# Reshaping a minibinder against a DUF6099 family protein

The starting design was a helical minibinder of 94 residues, modelled against a DUF6099 family protein from Streptomycetaceae.

Target sequence: MEALRLIRSTRHALTQARSVPEVLVEAWQACALTEAVGGHLALHGEEALRAGAQLLAEAGGHAGGCLDRPPDDWTGFGRAARLTELAEPGAVLRELRGLIHEVAEALIIVACGADTEALYWQCIDAVDAAAECKDAVTELLRTLHEEPDRDRDPDPDLVPDPDPDPAEPPERAAPVTVTLQPPCPG

Starting design: KKKKKKESEAEIEKYKKELRELRGEVAEIVESKDLDEAEELLEELEDFLKEVEDFKKKHHDDSPELKRLILRIEGLIKILKFLREEILEEKKNQ

Co-folded model of the target and the binder:
Amino acid sequence: MEALRLIRSTRHALTQARSVPEVLVEAWQACALTEAVGGHLALHGEEALRAGAQLLAEAGGHAGGCLDRPPDDWTGFGRAARLTELAEPGAVLRELRGLIHEVAEALIIVACGADTEALYWQCIDAVDAAAECKDAVTELLRTLHEEPDRDRDPDPDLVPDPDPDPAEPPERAAPVTVTLQPPCPG
Amino acid sequence: KKKKKKESEAEIEKYKKELRELRGEVAEIVESKDLDEAEELLEELEDFLKEVEDFKKKHHDDSPELKRLILRIEGLIKILKFLREEILEEKKNQ
Repeated sequence: MEALRLIRSTRHALTQARSVPEVLVEAWQACALTEAVGGHLALHGEEALRAGAQLLAEAGGHAGGCLDRPPDDWTGFGRAARLTELAEPGAVLRELRGLIHEVAEALIIVACGADTEALYWQCIDAVDAAAECKDAVTELLRTLHEEPDRDRDPDPDLVPDPDPDPAEPPERAAPVTVTLQPPCPG
Repeated sequence: KKKKKKESEAEIEKYKKELRELRGEVAEIVESKDLDEAEELLEELEDFLKEVEDFKKKHHDDSPELKRLILRIEGLIKILKFLREEILEEKKNQ
């Protein structure tokens, strides 16, 4: 199934959610889709997107890890398992960013009403991870919508190019991590 | 002693009530997208955190209930800062 259709289906399901469990299920679905879209772009997308797409996949997997997978009575797979095609990367990424934004807002509302520490911190952590996903999508969109890297030659005649640091490509070290607050166990 | 414990418990219940109201106000920011309200609420939450922390220090109260309250206030501040940044980015794109 094409990615845009899966994302739109999840956005619609999120707007129909009427309970905390329903919201958490759709939030998990959105995170799984984020991971799958990132993975698909890293494997099959433009080379310029590969590093950012891998970071998106990792961020989506982390965000999904903050949420419990859908409960029992399991009668089907998540929507991400149906992803086979990503036709328009820019359109898909915009729709995904909208979904992540809506998930973050829904999770904030759940956190604000949470009756237990476990639910509260689960949502706080998930919002933080969703913010990382949103940032990763935004960076991919910037890469896609920039003109070719020839809009103007910089004028380096006066300043020699600094040697590129041969630093190993860093792991995606997101400075946006859960604060040092002690996490609730479990 | 029992009188002081009863008074301390009453103050903690007051803080819990105030936290519930502030949580409602954070949820309202999701809908309103009002940057000025978000900034005011953030300042109110930070002042509230300091008030509760000062109460904890003054009474030497290490109860789990008070610690959880402080952690919840800090969590609310974190998500309101996230909302504020989202609202700021939306205004820049307009």

All structures here were predicted, and the effect of each change was computed from those predictions rather than measured.

The binder laid helices 1 and 3 against a mostly helical surface of the target. From helix 1, Arg23, Val26 and Ala27 gathered around target Cys112, Val30 rested on target Glu105, Ile108 and Ile109, and Lys33 in the following loop paired with that same glutamate. Along helix 3, Leu71 and Arg72 met the target's Glu117, Tyr120 and Trp121, while Ile79, Phe82 and Leu83 covered a nonpolar patch around target Ile108. Further along, binder Glu86 reached target His101 and Lys134.

Each mutant was made from, and compared with, the best design up to that point, called the parent.

## K78Y

Binder Lys78, on helix 3, had no lasting contact with the target in the starting design. With tyrosine there, the modelled interface deteriorated, and the binder could not be placed reliably. The starting contacts did not explain this, although the positive charge may have mattered.

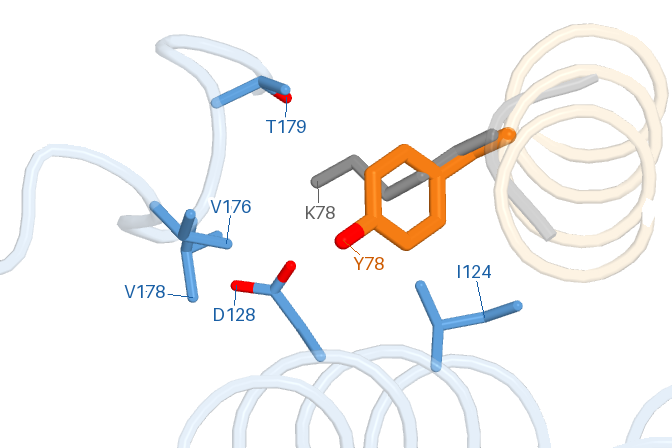
K78Y on the parent's pose, with the old side chain in gray, the new one in orange and target residues, including Ile124 and Asp128, in blue. Here and below, any dashes link polar atoms that lie close in one sampled model; the text goes by what most predictions agree on, which may be fewer bonds.

## K78S

The same lysine, without a regular partner on the target, was shortened to serine. The modelled interface deteriorated sharply, leaving the binder's position uncertain. Since a large and a small replacement had both fared poorly, loss of the charge seemed a likelier cause than size alone.

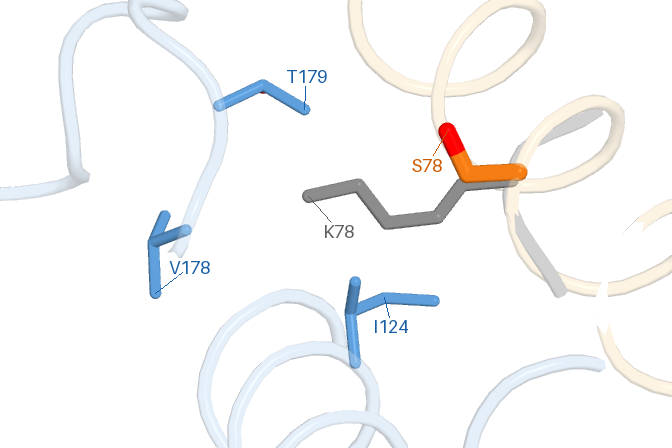
K78S on the parent's pose, near target Ile124, Val178 and Thr179.

## I79Y

Binder Ile79, which nestled against target Ile108, Ile124 and Val127, became tyrosine. A large deterioration of the modelled interface followed. No dependable arrangement emerged, perhaps because a long ring with a polar tip could not fit among these aliphatic side chains.

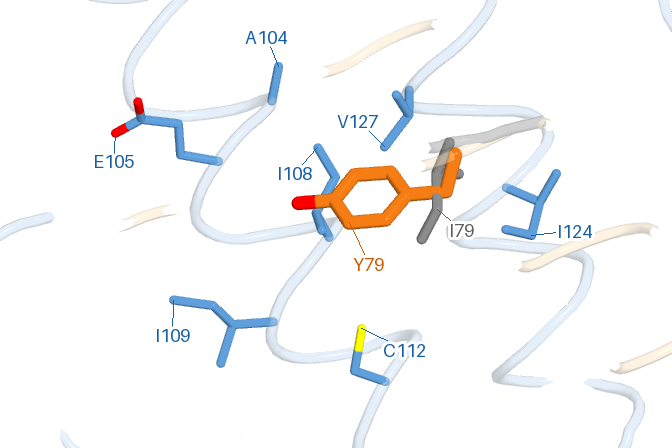
I79Y on the parent's pose, among target residues including Ile108, Ile124 and Val127.

## I79Q

Glutamine was next put in place of binder Ile79, facing the same nonpolar patch. Again the modelled interface deteriorated severely, with no trustworthy placement. Glutamine is much closer to isoleucine in size, so the likely cost was burying an amide without hydrogen-bond partners.

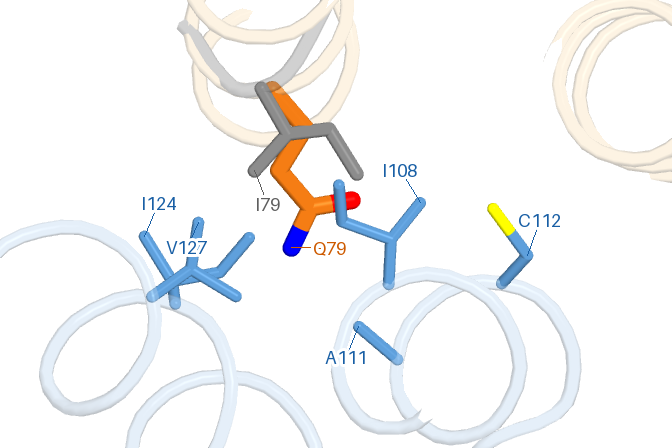
I79Q on the parent's pose, with target Ile108, Ala111, Cys112, Ile124 and Val127.

## R23W

On binder helix 1, Arg23 leaned on target Cys112 and hydrogen-bonded to the backbone of Cys112 and Ala114. When it became tryptophan, the modelled interface deteriorated. The pose was too uncertain to give contacts, but a rigid indole may have been too broad for the spot where the target's helix turned into a loop.

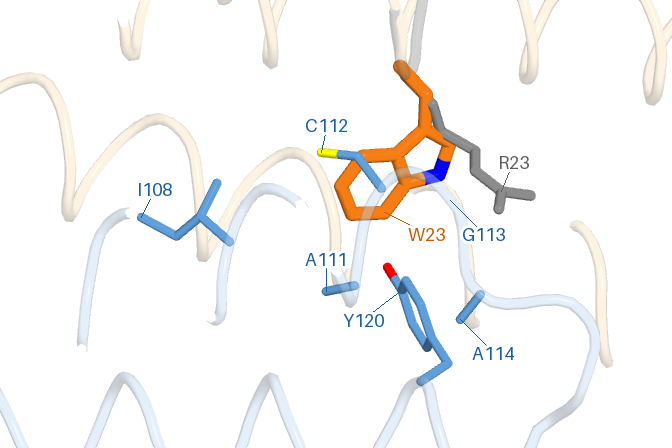
R23W on the parent's pose, beside target residues including Cys112, Ala114 and Tyr120.

## R23I

Isoleucine then replaced the same arginine, with its hydrogen bonds to the target backbone. The modelled interface held about level, and the change was not kept. The binder shifted, with Ile23 still against target Cys112. This suggested that a compact nonpolar contact could stand in for those hydrogen bonds.

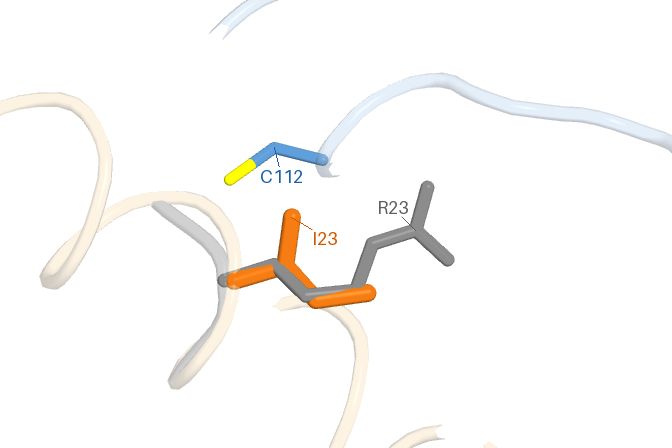
R23I beside target Cys112, with the parent overlaid on the mutant's pose.

## E11K

Binder Glu11, a helix 1 residue that did not engage the target, had its charge reversed. The modelled interface was about as good as before, so the starting design remained the parent. Although the pose moved, Lys11 found no partner either, and probably lay too far away to matter.

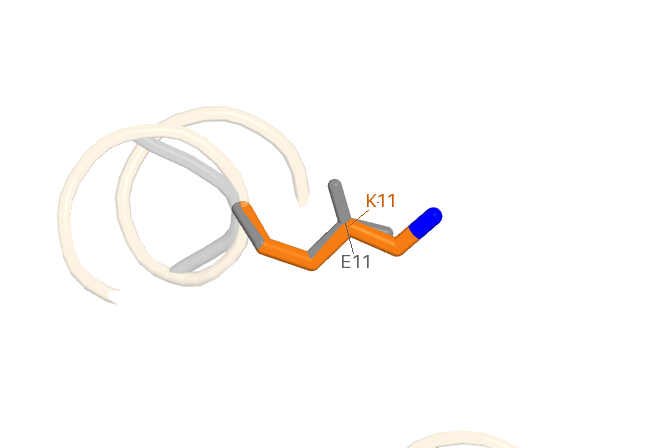
E11K on the mutant's pose, with no target residue near enough to draw.

## F82L

The ring of binder Phe82 lay across target Ala104, Ile108 and Ala131. Exchanging it for leucine made the modelled interface deteriorate and left the pose unresolved. Alanines leave a shallow hollow on a helical surface, and leucine was probably too small to fill this one.

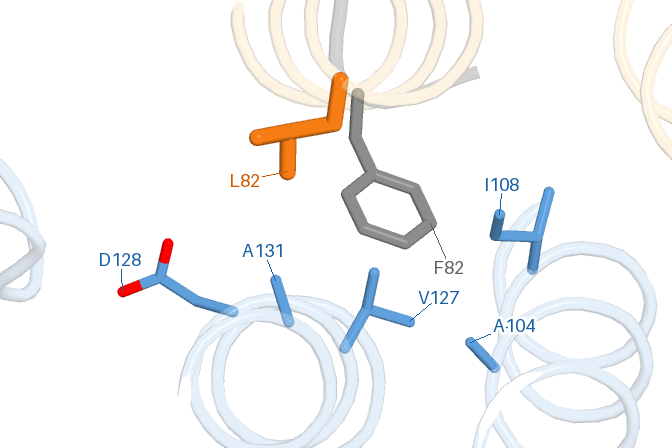
F82L on the parent's pose, facing target Ala104, Ile108, Val127, Asp128 and Ala131.

## E43K + L71E

This mutant put lysine at binder Glu43, which sat on helix 2 without a target partner, and glutamate at binder Leu71, which rested on target Trp121. The modelled interface improved, and both changes passed into a new parent.

Lys43 made no regular contact and Glu71 only grazed Trp121, so the contacts offered no clear explanation. A more suitable spread of surface charge was one possibility, but neither change could be credited alone.

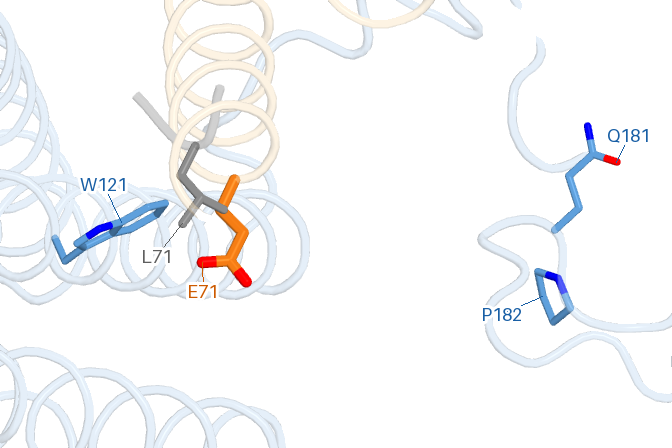
L71E with target Trp121, Gln181 and Pro182.

## V30Y + E71M

Binder Val30, tucked against target Glu105, Ile108 and Ile109, became tyrosine, while binder Glu71, at the edge of target Trp121, became methionine. The modelled interface deteriorated greatly, and no reliable complex was predicted. Crowding by tyrosine in a valine-sized space was a plausible cause, though the methionine may also have contributed.

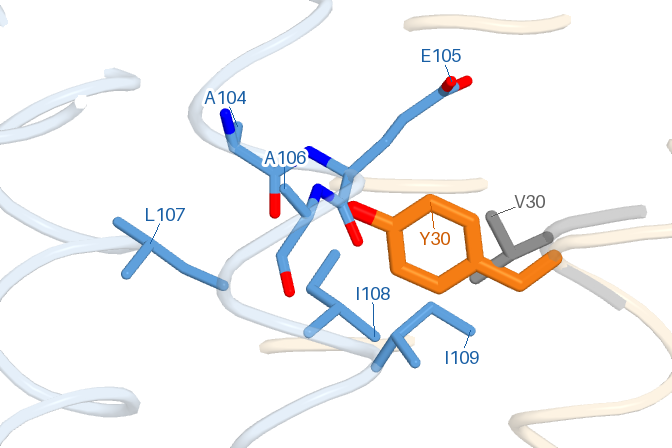
V30Y on the parent's pose, against the target stretch from Ala104 to Ile109.

## E46K

Lysine replaced binder Glu46, another helix 2 residue with no persistent target contact. The modelled interface deteriorated. The binder moved, yet Lys46 gained no partner, so direct contacts did not account for the loss. Adding positive charge to this helix was evidently no general recipe.

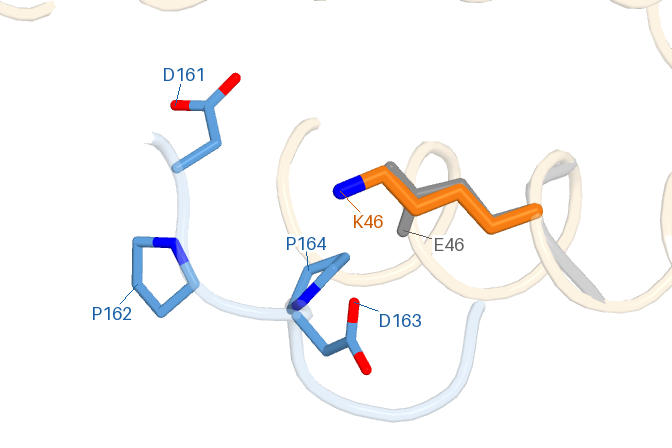
E46K on the mutant's pose, near target Asp161, Pro162, Asp163 and Pro164.

## I79L

Binder Ile79, still seated on target Ile108, Ile124 and Val127, was changed to its isomer leucine. The modelled interface improved, and this mutant became the parent.

Leu79 kept target Ile124 and Val127, but both it and binder Leu83 eased away from Ile108. Meanwhile, binder Glu90 gained a hydrogen bond to target His101. Unlike tyrosine and glutamine, leucine preserved both size and nonpolar character, and its different branching may have let helix 3 settle more comfortably.

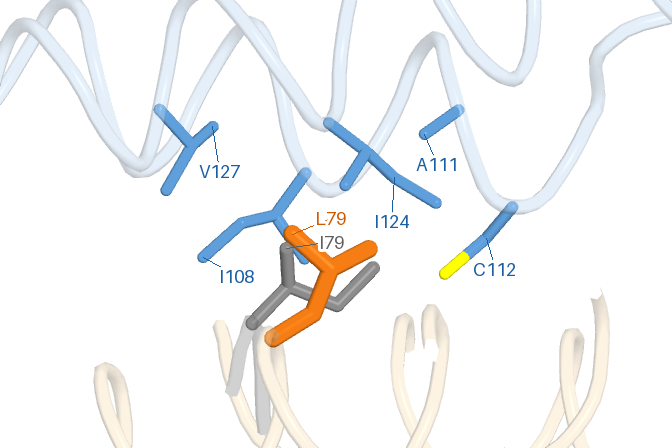
I79L among target Ile108, Ala111, Cys112, Ile124 and Val127.

## K33S + E85I

Serine replaced binder Lys33, which formed a salt bridge with target Glu105, and isoleucine replaced binder Glu85, which had no stable partner on the target. The result was a steep deterioration of the modelled interface.

Neither new residue engaged the target, and the pose shifted, bringing binder Leu83 back onto target Ile108. Losing the salt bridge was the most visible explanation, but a nonpolar side chain left unpaired at position 85 could have shared the blame.

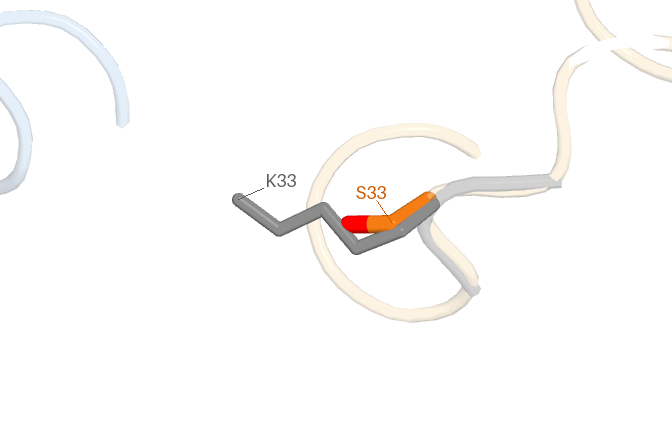
K33S on the mutant's pose, with no target residue within drawing range.

## R72M

Binder Arg72 lay along target Glu117 and Tyr120, forming a salt bridge with the first and a backbone hydrogen bond with the second. With methionine in its place, the modelled interface improved, and the change was carried forward.

Met72 gave up the salt bridge but kept the packing and the hydrogen bond, and it also reached target Trp121. Flexible, sulfur-containing methionine sits well against aromatic rings, which probably outweighed the lost ion pair.

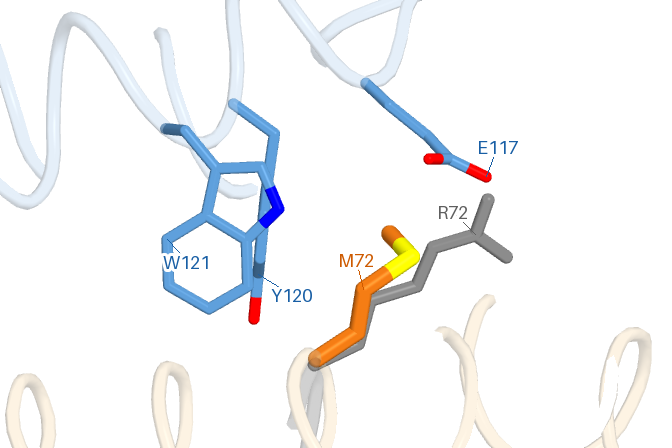
R72M with target Glu117, Tyr120 and Trp121.

## K78R + F82Y

By now, binder Lys78 had a salt bridge with target Asp128, and binder Phe82 covered target Ala104, Ile108, Val127 and Ala131. Changing them to arginine and tyrosine left the modelled interface essentially level, and the parent was retained.

Arg78 maintained the salt bridge, Tyr82 covered the same residues, and binder Leu79 picked up target Ile108. Unless opposing effects cancelled, what counted was probably a positive charge at 78 and an aromatic ring at 82, in keeping with the earlier losses at both positions.

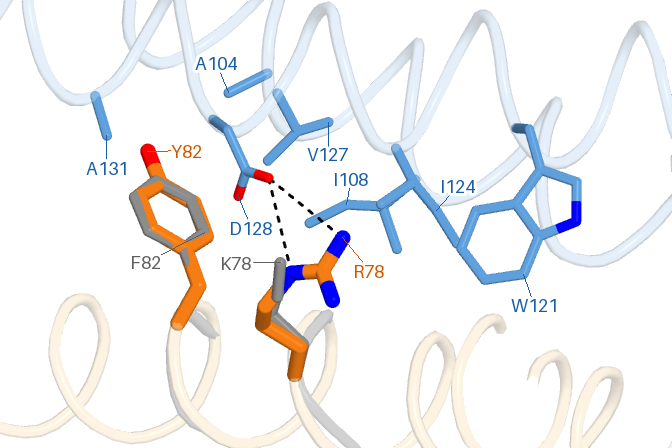
K78R + F82Y on the mutant's pose, with target residues including Ala104, Ile108, Val127, Asp128 and Ala131.

## K17P + E85K

Binder Lys17 on helix 1 became proline and Glu85 on helix 3 became lysine; neither original residue had a consistent target contact. The modelled interface neither improved nor deteriorated appreciably, and the pair was not adopted.

Pro17 stayed clear of the target, Lys85 formed a salt bridge with target Asp135, and binder Leu79 and Leu83 both met target Ile108. These additions may have been worth little, or proline's tendency to disturb a helix may have offset them.

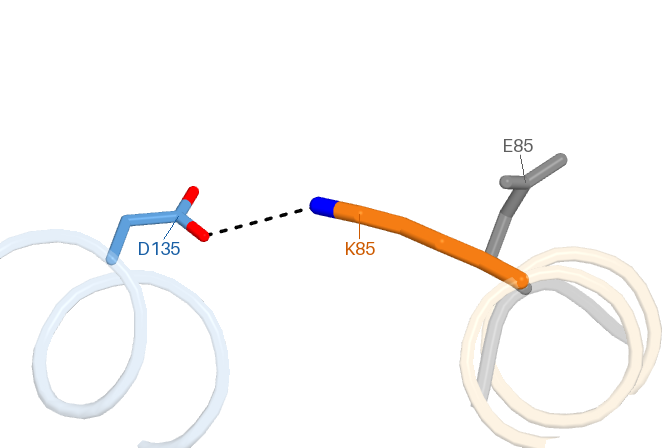
E85K beside target Asp135.

## L83F

Binder Leu83, which only brushed target Ile108 in the parent, was enlarged to phenylalanine. The modelled interface deteriorated. Binder Leu79 regained Ile108, but the new ring lay against target Glu105. It may have been a poor neighbour for that charged residue, which was also the partner of binder Lys33.

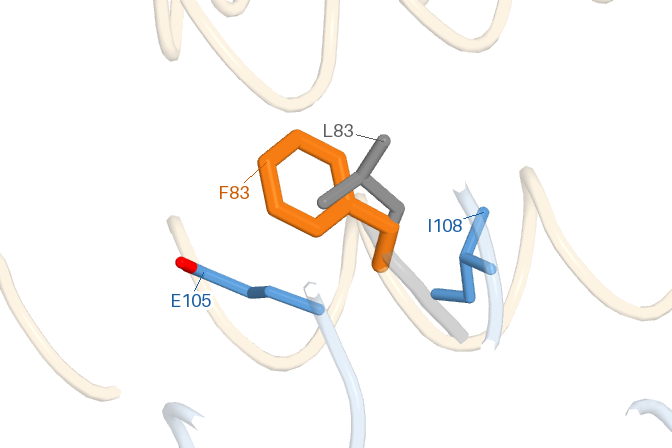
L83F on the mutant's pose, with target Glu105 and Ile108.

## The resulting design

The best design carried E43K + L71E + R72M + I79L. Its modelled interface was greatly improved over the start and was predicted with confidence.

Final design: KKKKKKESEAEIEKYKKELRELRGEVAEIVESKDLDEAEELLKELEDFLKEVEDFKKKHHDDSPELKRLIEMIEGLIKLLKFLREEILEEKKNQ

Helix 1 kept its hold around target Cys112, with binder Arg23 also reaching target Ala111 and Tyr120. On helix 3, Glu71 and Met72 both rested on target Trp121, and Leu76 made a backbone hydrogen bond with target Tyr120. Binder Arg68 formed a salt bridge with target Glu117, which may have made Arg72 easier to spare.

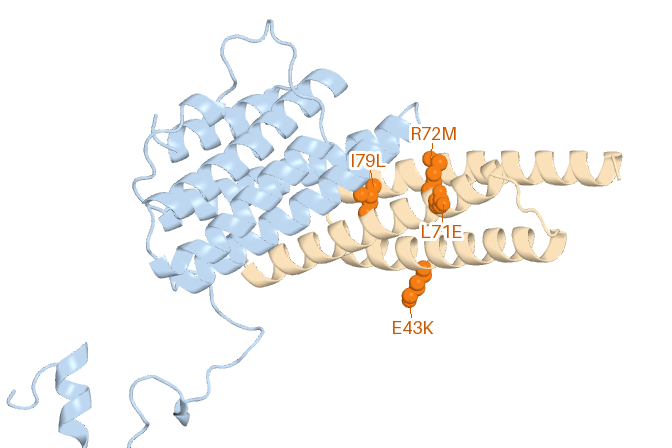
The whole final complex, with the target in pale blue, the binder in pale orange and the side chains that differ from the start as orange spheres.

## What this target wants from a binder

The predictions favored a closely fitted nonpolar centre over target Ile108, Ile124 and Val127. Binder position 79 needed a medium aliphatic side chain, with leucine ahead of isoleucine, and position 82 preferred an aromatic ring. At position 72, methionine suited target Tyr120 and Trp121 better than arginine did. On helix 1, compact residues at 26, 27 and 30 lay against the target helix, while either arginine or isoleucine served at 23.

Around that centre, the favored models matched the target's polar groups: binder Lys33 with Glu105, Arg68 with Glu117, lysine or arginine at 78 with Asp128, Glu86 with Lys134, and both Glu86 and Glu90 with His101. Binder Lys43 and Glu71 were supported only as a pair.

The predictions argued against tryptophan at 23, lysine at 46, tyrosine or serine at 78, tyrosine or glutamine at 79, leucine at 82 and phenylalanine at 83. Enlarging Val30 and removing the charge of Lys33 also looked best avoided, though each was tested only alongside another change.